Scientist: The target is an alpha/beta superfamily hydrolase from Streptosporangium sandarakinum, possibly just one domain of it. The site is a largely hydrophobic stretch of beta sheet with its flanking helices and loops, and the binder is a 78-residue minibinder.

The target sequence is: MPTGPRPCDVTFRNGEVTLAGSLTVPDRGGEAAGVVMVGGSGPSDRDNDIYFPPIRRHLADAGVAVLSYDKRGVGGSSGDWRDATIGDLAADAAAALDFLRARPGVRAGAVGLFGHSEGGWVVLRAAAVRDDLPWVVTNGCPGTTPAVQDVTP

The starting binder is: MDFLVVAFEDFAFLIPFDDGSRDRYILVDPGDEEALREALEDFELVDELDPEIREALERYRSIERVYRRGNVTVIVFR

Backbone model:
Amino acid sequence: MPTGPRPCDVTFRNGEVTLAGSLTVPDRGGEAAGVVMVGGSGPSDRDNDIYFPPIRRHLADAGVAVLSYDKRGVGGSSGDWRDATIGDLAADAAAALDFLRARPGVRAGAVGLFGHSEGGWVVLRAAAVRDDLPWVVTNGCPGTTPAVQDVTP
Amino acid sequence: MDFLVVAFEDFAFLIPFDDGSRDRYILVDPGDEEALREALEDFELVDELDPEIREALERYRSIERVYRRGNVTVIVFR
């Protein structure tokens, strides 16, 4: 079992919003790929209830750097998720993307987004407005479509 | 293309390493098929996917269908 680096607490900004999260950069030679994980609806924190920690560990064991963060207005993050649109949340995810790309040991061109439930629509919206995202993964998107309609340029 | 696949139970990550490539990949674990179909109405359903990518992904979960528009490839899992 690897005894790789523990997650460390980080903060980054999207304008006036401060976002707090957990960053794990695997202890490997060279530059690692990266994943930003975006949680579901409601007051989801960096763990998205209990669902993200095992996924983060699995990615880190495979040598992938992982960033997950508290939704604005949750945990250590400022702002208010009740006032946020999908577009606002997508801008937060884009800020997380930029932060992760700038970390030592992270290959900036190999960083993408993962979104669960509402987070799936958030990352699709980010992909619609950011043309520098090489990949996105969605898991369990719900039945509302406004962010998915925005993916088409 | 150099890539890494990381699978977790019922989904997978496809992580390309090619800095010069403009290809973009969206991997979808479908929830609402009607919503997905509407979002992809401007995409073309295609038979083509890089065989190495298809083989690597299908070790973990079957691909239902693939769409393309320009440099964007959407891979929908079964």

Colleague: Everything we say about binding comes from computed structures and outcomes, with nothing measured. In the starting model, the binder's third strand pairs with the target's strand around V136 and T138. Its first two strands cover the target's I55, L59, F114 and W135.

Scientist: What happens with A12K, F17M and I26T together?

Colleague: That mutant is predicted to diminish binding sharply. In the starting binder, A12 grazes the target's V137, F17 lies against its R107, and I26 rests on its L124. The mutant has no reliable placement. Adding charge and removing hydrophobic surface could both hurt, but we can't separate the mutations. We keep the starting design.

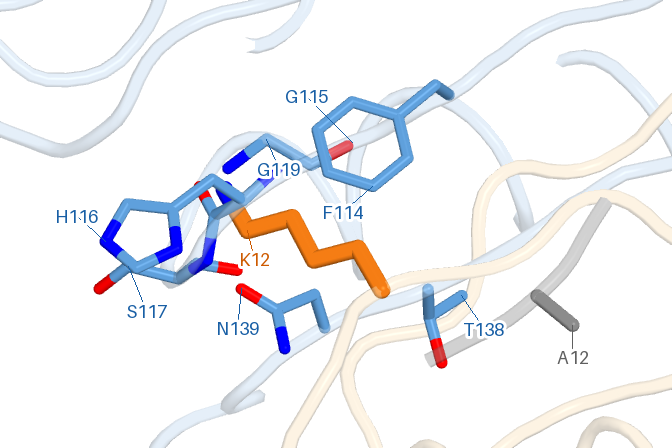
A12K is overlaid on the earlier pose near the target's F114, T138 and N139, with the old side chain gray, the new one orange and target residues blue. Only one of the repeated predictions is pictured each time, with dashes for its possible hydrogen bonds; the description keeps to bonds found in a majority of the models.

Scientist: And V28T alone, in the binder's third strand?

Colleague: It is predicted to boost binding greatly, and becomes the best design so far. Valine and threonine both only brush the target's T138. The gains appear at the binder's D32, which now hydrogen-bonds to the target's T138 and the backbone of C141. Threonine keeps valine's strand-friendly branching while adding a hydroxyl, which may help the neighbouring loop settle.

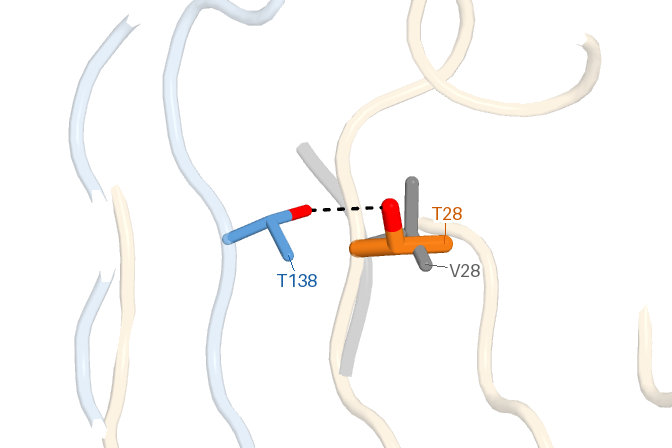
V28T is shown beside the target's T138.

Scientist: What about I26L, L27A and D29P in that same strand?

Colleague: Together they are predicted to diminish binding severely, so we drop them. The binder's I26 meets the target's L124, L27 pairs with the backbone of V136 and T138 while covering V137, and D29 hydrogen-bonds to N139 and G140. No dependable pose remains. Alanine offers less cover and proline lacks a backbone NH, so the strand pairing plausibly suffers.

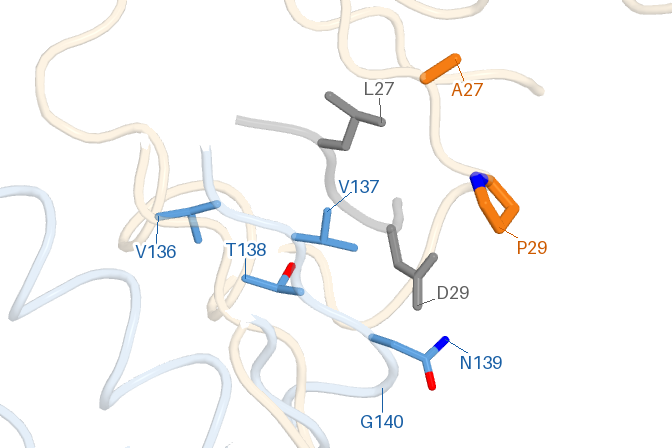
L27A and D29P are overlaid on the earlier pose along the target's V136 to G140.

Scientist: How does F17I with D29I fare?

Colleague: The pair is predicted to boost binding and gives us a new best design so far. The pose shifts, and the binder's loop residue 17 moves from the target's R107 to A110. I29 replaces aspartate's hydrogen bonds with backbone pairing to the target's T138 and G140. Isoleucine favors strands, which may extend the shared sheet, though this mutant isolates neither mutation.

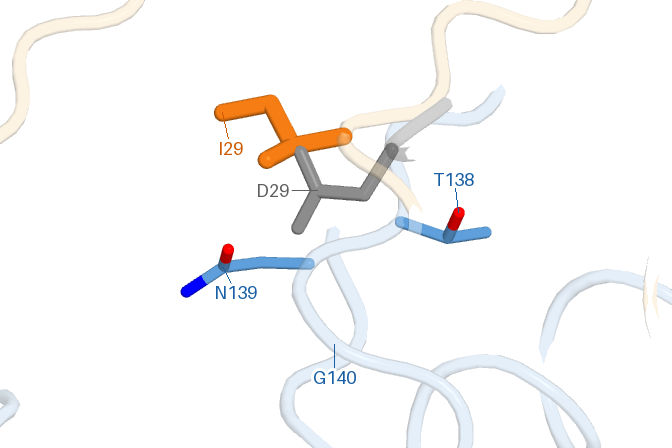
D29I is shown with the target's T138, N139 and G140.

Scientist: Suppose we add V6R and L36Q.

Colleague: They are predicted to diminish binding heavily, and neither is kept. V6, in the binder's first strand, sits against the target's L59, while L36, in its helix, skims W121. The mutant can't be placed with confidence. Both mutations put polar groups by hydrophobic surfaces, a likely mismatch.

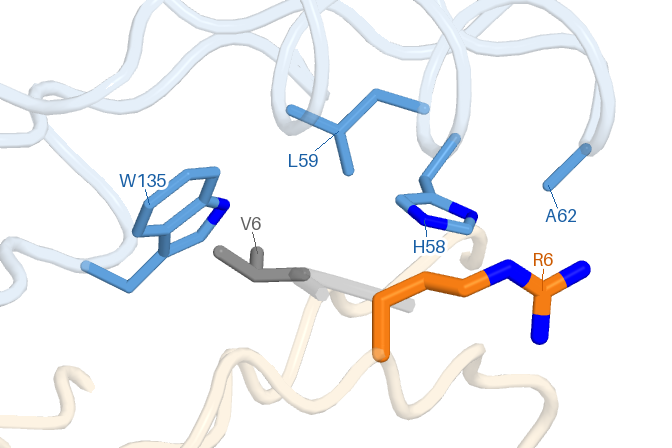
V6R is shown near the target's H58, L59, A62 and W135.

Scientist: What do A12I, P30E and F43Y do?

Colleague: This combination is predicted to boost binding, making it the best design so far. The binder's I12 gains a faint contact with the target's V137, and E30 grazes N139 and G140, where proline grazed G140. Y43, in a binder loop, keeps phenylalanine's contact with the target's T152 and adds a hydrogen bond to the backbone of P153. That added hydroxyl is an appealing explanation, but the mutations share the credit.

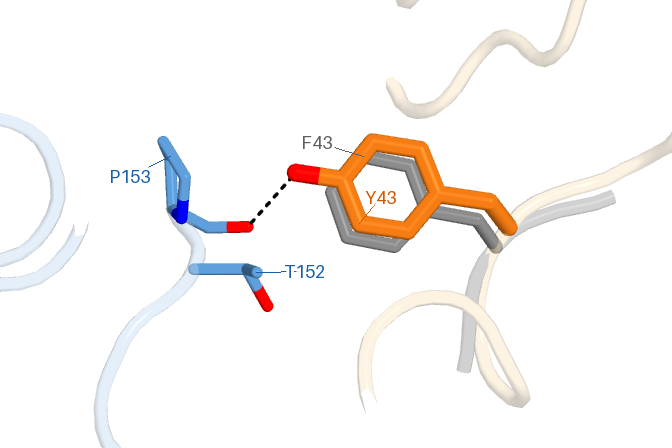
F43Y is shown with the target's T152 and P153.

Scientist: And A39Q, in the binder's helix?

Colleague: By itself it is predicted to diminish binding a great deal, so alanine stays. A39 nestles against the target's W121, and its backbone hydrogen-bonds to T152. Glutamine only brushes W121 and L124, and the binder's I26, R69 and V72 all lose the target's P153. I infer that the helix needs a small residue here to sit close.

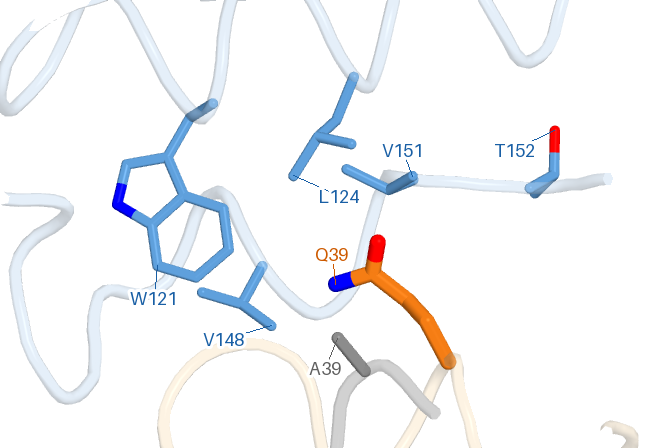
A39Q is shown among the target's W121, L124, V148 and T152.

Scientist: What about F13L, T28N and G31D?

Colleague: That set is predicted to diminish binding substantially and is discarded. F13, in the binder's second strand, spans the target's I55, L59, F114, W135 and V137, whereas leucine reaches only W135. The binder's N28 and D31 turn faint contacts into hydrogen bonds with the target's T138, and D31 also bonds to the backbone of G140 and C141. Those polar gains apparently can't offset a poorly filled hydrophobic pocket.

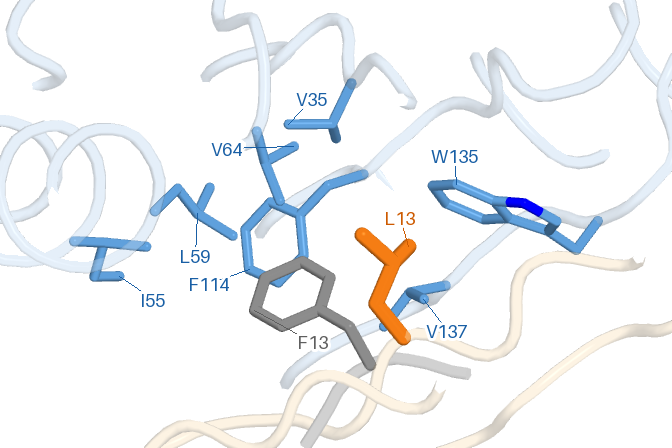
F13L is shown with the target's I55, L59, F114, W135 and V137.

Scientist: How about V6Y, D23F and A39N?

Colleague: Here too the mutant is predicted to diminish binding strongly, and we leave it behind. The binder's Y6 adds the target's H58 to valine's contacts with L59 and A62, and loop residue 23 still just grazes P134. N39 leaves the target's W121 and T152 for L124 and R125. The pose shifts, and the binder's I29 loses its pairing with T138. Crowding at position 39 would fit the glutamine result, though it isn't isolated here.

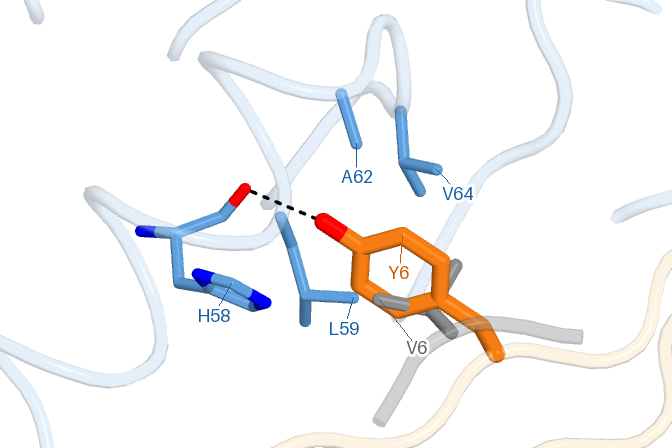
V6Y is shown beside the target's H58, L59, A62 and V64.

Scientist: What comes of L4F, R24L and I26F?

Colleague: They are predicted to diminish binding by a wide margin, so none carries forward. The binder's F4 meets the target's V64 more fully than leucine does, and F26 keeps L124 but trades P153 for V136. R24 hydrogen-bonds to the target's backbone at A127, R130 and L133, which leucine's side chain cannot do, although it lies against L133, P134 and W135. The binder's D19 also loses its salt bridge to the target's R107. Extra hydrophobic contact seems a poor substitute for these polar anchors.

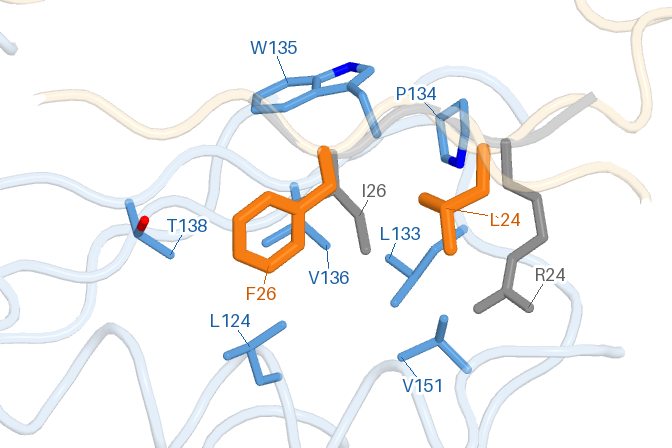
R24L and I26F are shown with the target's L124 and L133 to V136.

Scientist: And F13S, I26G and E41H?

Colleague: The mutant is predicted to diminish binding drastically, and we pass over it. It has no trustworthy pose. Serine removes the binder's ring from the pocket by the target's F114, and glycine removes the side chain covering L124 and P153. The binder's E41 has no lasting target contact to lose, so the two truncations are the likelier causes.

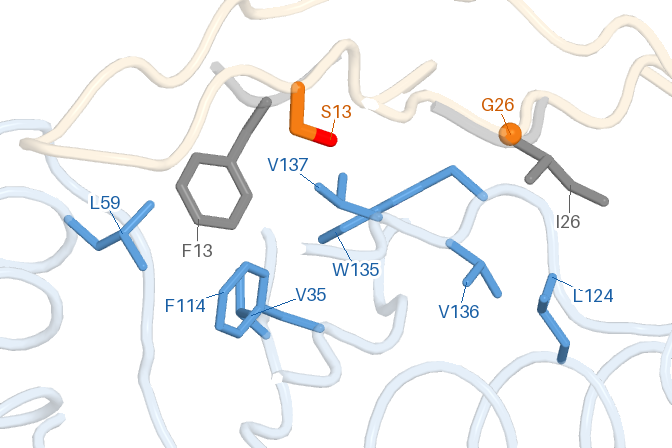
F13S and I26G are overlaid on the earlier pose near the target's L59, F114, L124 and W135.

Scientist: What does Y25K do alone?

Colleague: It is predicted to diminish binding steeply, so tyrosine remains. Y25, in the binder's third strand, pairs through its backbone with the target's P134 and V136, and the mutant yields no convincing complex. Lysine could make the same backbone bonds, so the contacts don't explain this. The ring may support the binder's own fold.

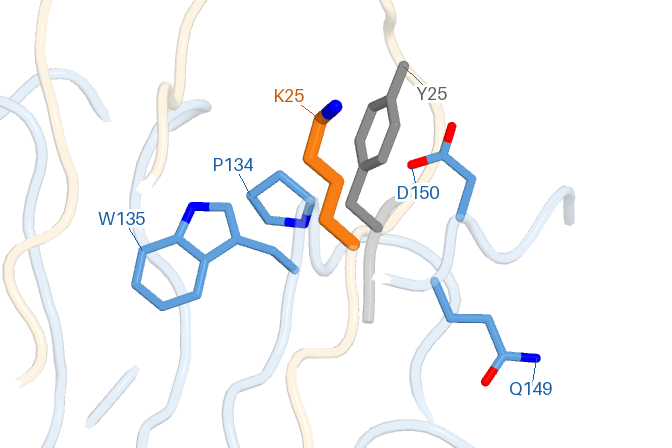
Y25K is shown near the target's P134, W135, Q149 and D150.

Scientist: And F13I alone?

Colleague: This mutation is predicted to diminish binding markedly, and isn't kept. Isoleucine holds on to the target's L59, W135 and V137 but loses I55 and F114. The binder's A39 also loses its hydrogen bond to the target's T152. Being hydrophobic seems insufficient at position 13 without the reach of a ring.

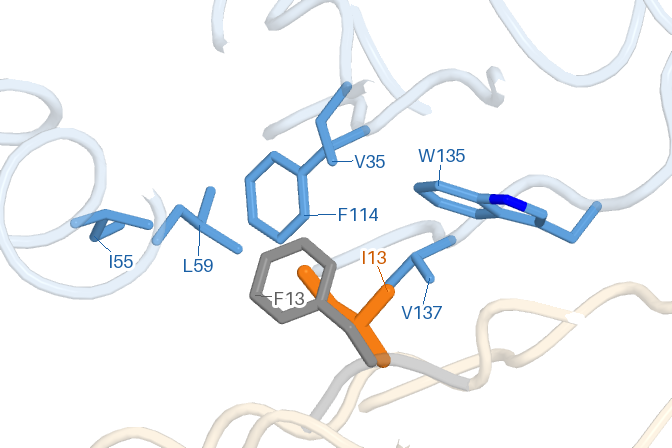
F13I is shown with the target's I55, L59, F114, W135 and V137.

Scientist: What about R24G, I29S and E41D?

Colleague: They are predicted to diminish binding, and we set them aside. Glycine gives up arginine's hydrogen bonds and only skims the target's L133 and P134. Serine loses the pairing with the target's T138 and G140, while the binder's residue 41 stays out of steady contact. The pose shifts, perhaps because both ends of the binder's third strand loosen.

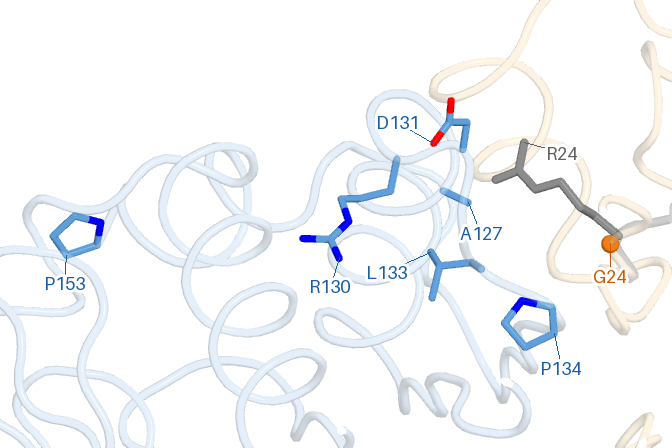
R24G is shown with the target's A127, R130, L133 and P134.

Scientist: How does F13W compare?

Colleague: It is predicted to leave binding about unchanged, so we stay with phenylalanine. Tryptophan reaches the same target residues, I55, L59, F114, W135 and V137. The pocket appears to accept either large aromatic side chain, with no reward for the extra bulk.

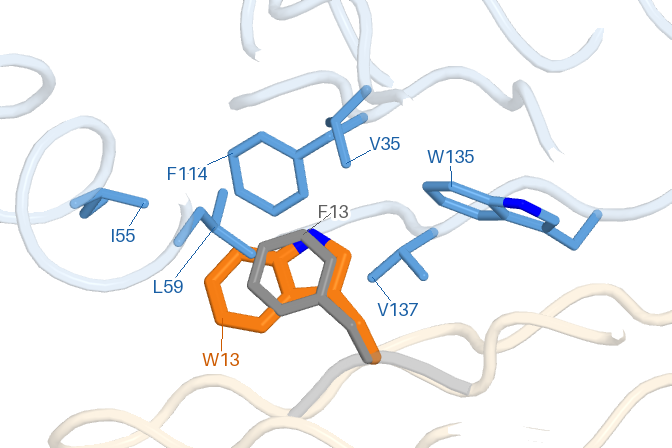
F13W is shown among the target's I55, L59, F114, W135 and V137.

Scientist: And I17F, restoring the starting residue?

Colleague: Predicted binding holds roughly steady, and we retain isoleucine. The binder's loop simply swaps a contact with the target's A110 for one with A33. That suggests D29I drove the earlier gain when it came with F17I, although the surrounding sequence has since changed.

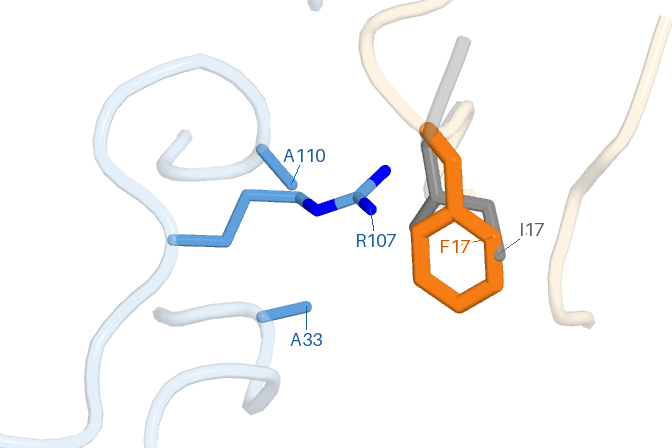
I17F is shown near the target's A33, R107 and A110.

Scientist: What happens with I17Y, A35L and R69M?

Colleague: Together they are predicted to diminish binding considerably, and are not adopted. The binder's Y17 moves from the target's A110 to A33 and R107. L35, in the helix, adds the target's G120 and L124 to alanine's contact with W121, while M69, in the fourth strand, loses arginine's hydrogen bond to P153. The binder's I29 also unpairs from the target's T138. A crowded helix or the lost arginine could be responsible.

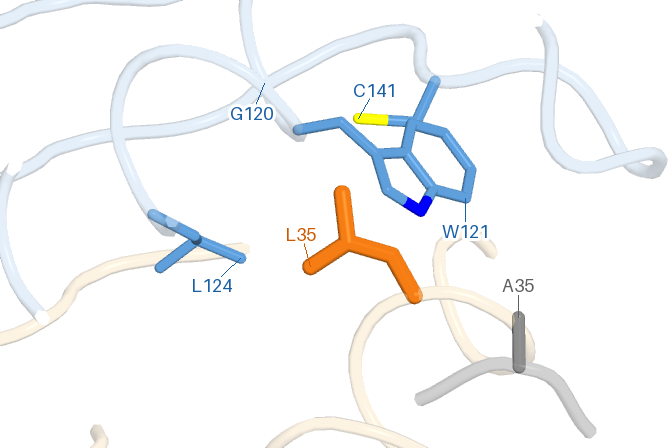
A35L is shown with the old binder overlaid on the new pose, near the target's G120, W121 and L124.

Scientist: Which design comes out best overall?

Colleague: The one carrying A12I, F17I, V28T, D29I, P30E and F43Y. It is predicted to bind far better than the start, with a confidently modelled interface.

Its sequence is: MDFLVVAFEDFIFLIPIDDGSRDRYILTIEGDEEALREALEDYELVDELDPEIREALERYRSIERVYRRGNVTVIVFR

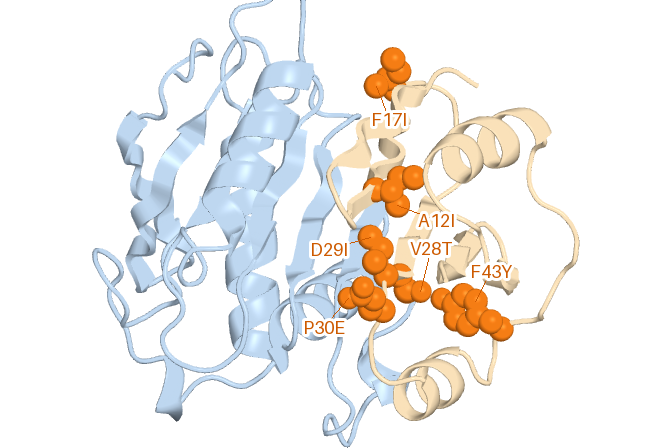
The final complex shows the target in pale blue and the binder in pale orange, with side chains that differ from the start as orange spheres.

Scientist: So what does this target want from a binder?

Colleague: The predictions favor a strand that pairs with the target's backbone from P134 to G140 through the binder's Y25, L27 and I29, with threonine at 28. They favor phenylalanine or tryptophan at 13, filling the pocket of the target's I55, L59, F114, W135 and V137, with the binder's V6, F8, F11 and I15 covering the hydrophobic surface nearby. A small alanine at 39 suits the target's W121, while position 17 accepts isoleucine or phenylalanine.

At the edges, the best model has the binder's R24, Y43 and R69 hydrogen-bonding to target backbone, and D19 bridging to the target's R107. Those assignments are less certain, since no single mutation tests them. The predictions argue against shrinking position 13, putting lysine at 25 or placing longer polar residues at 39. More tentatively, they disfavor removing R24, replacing I26, or putting proline or serine at 29.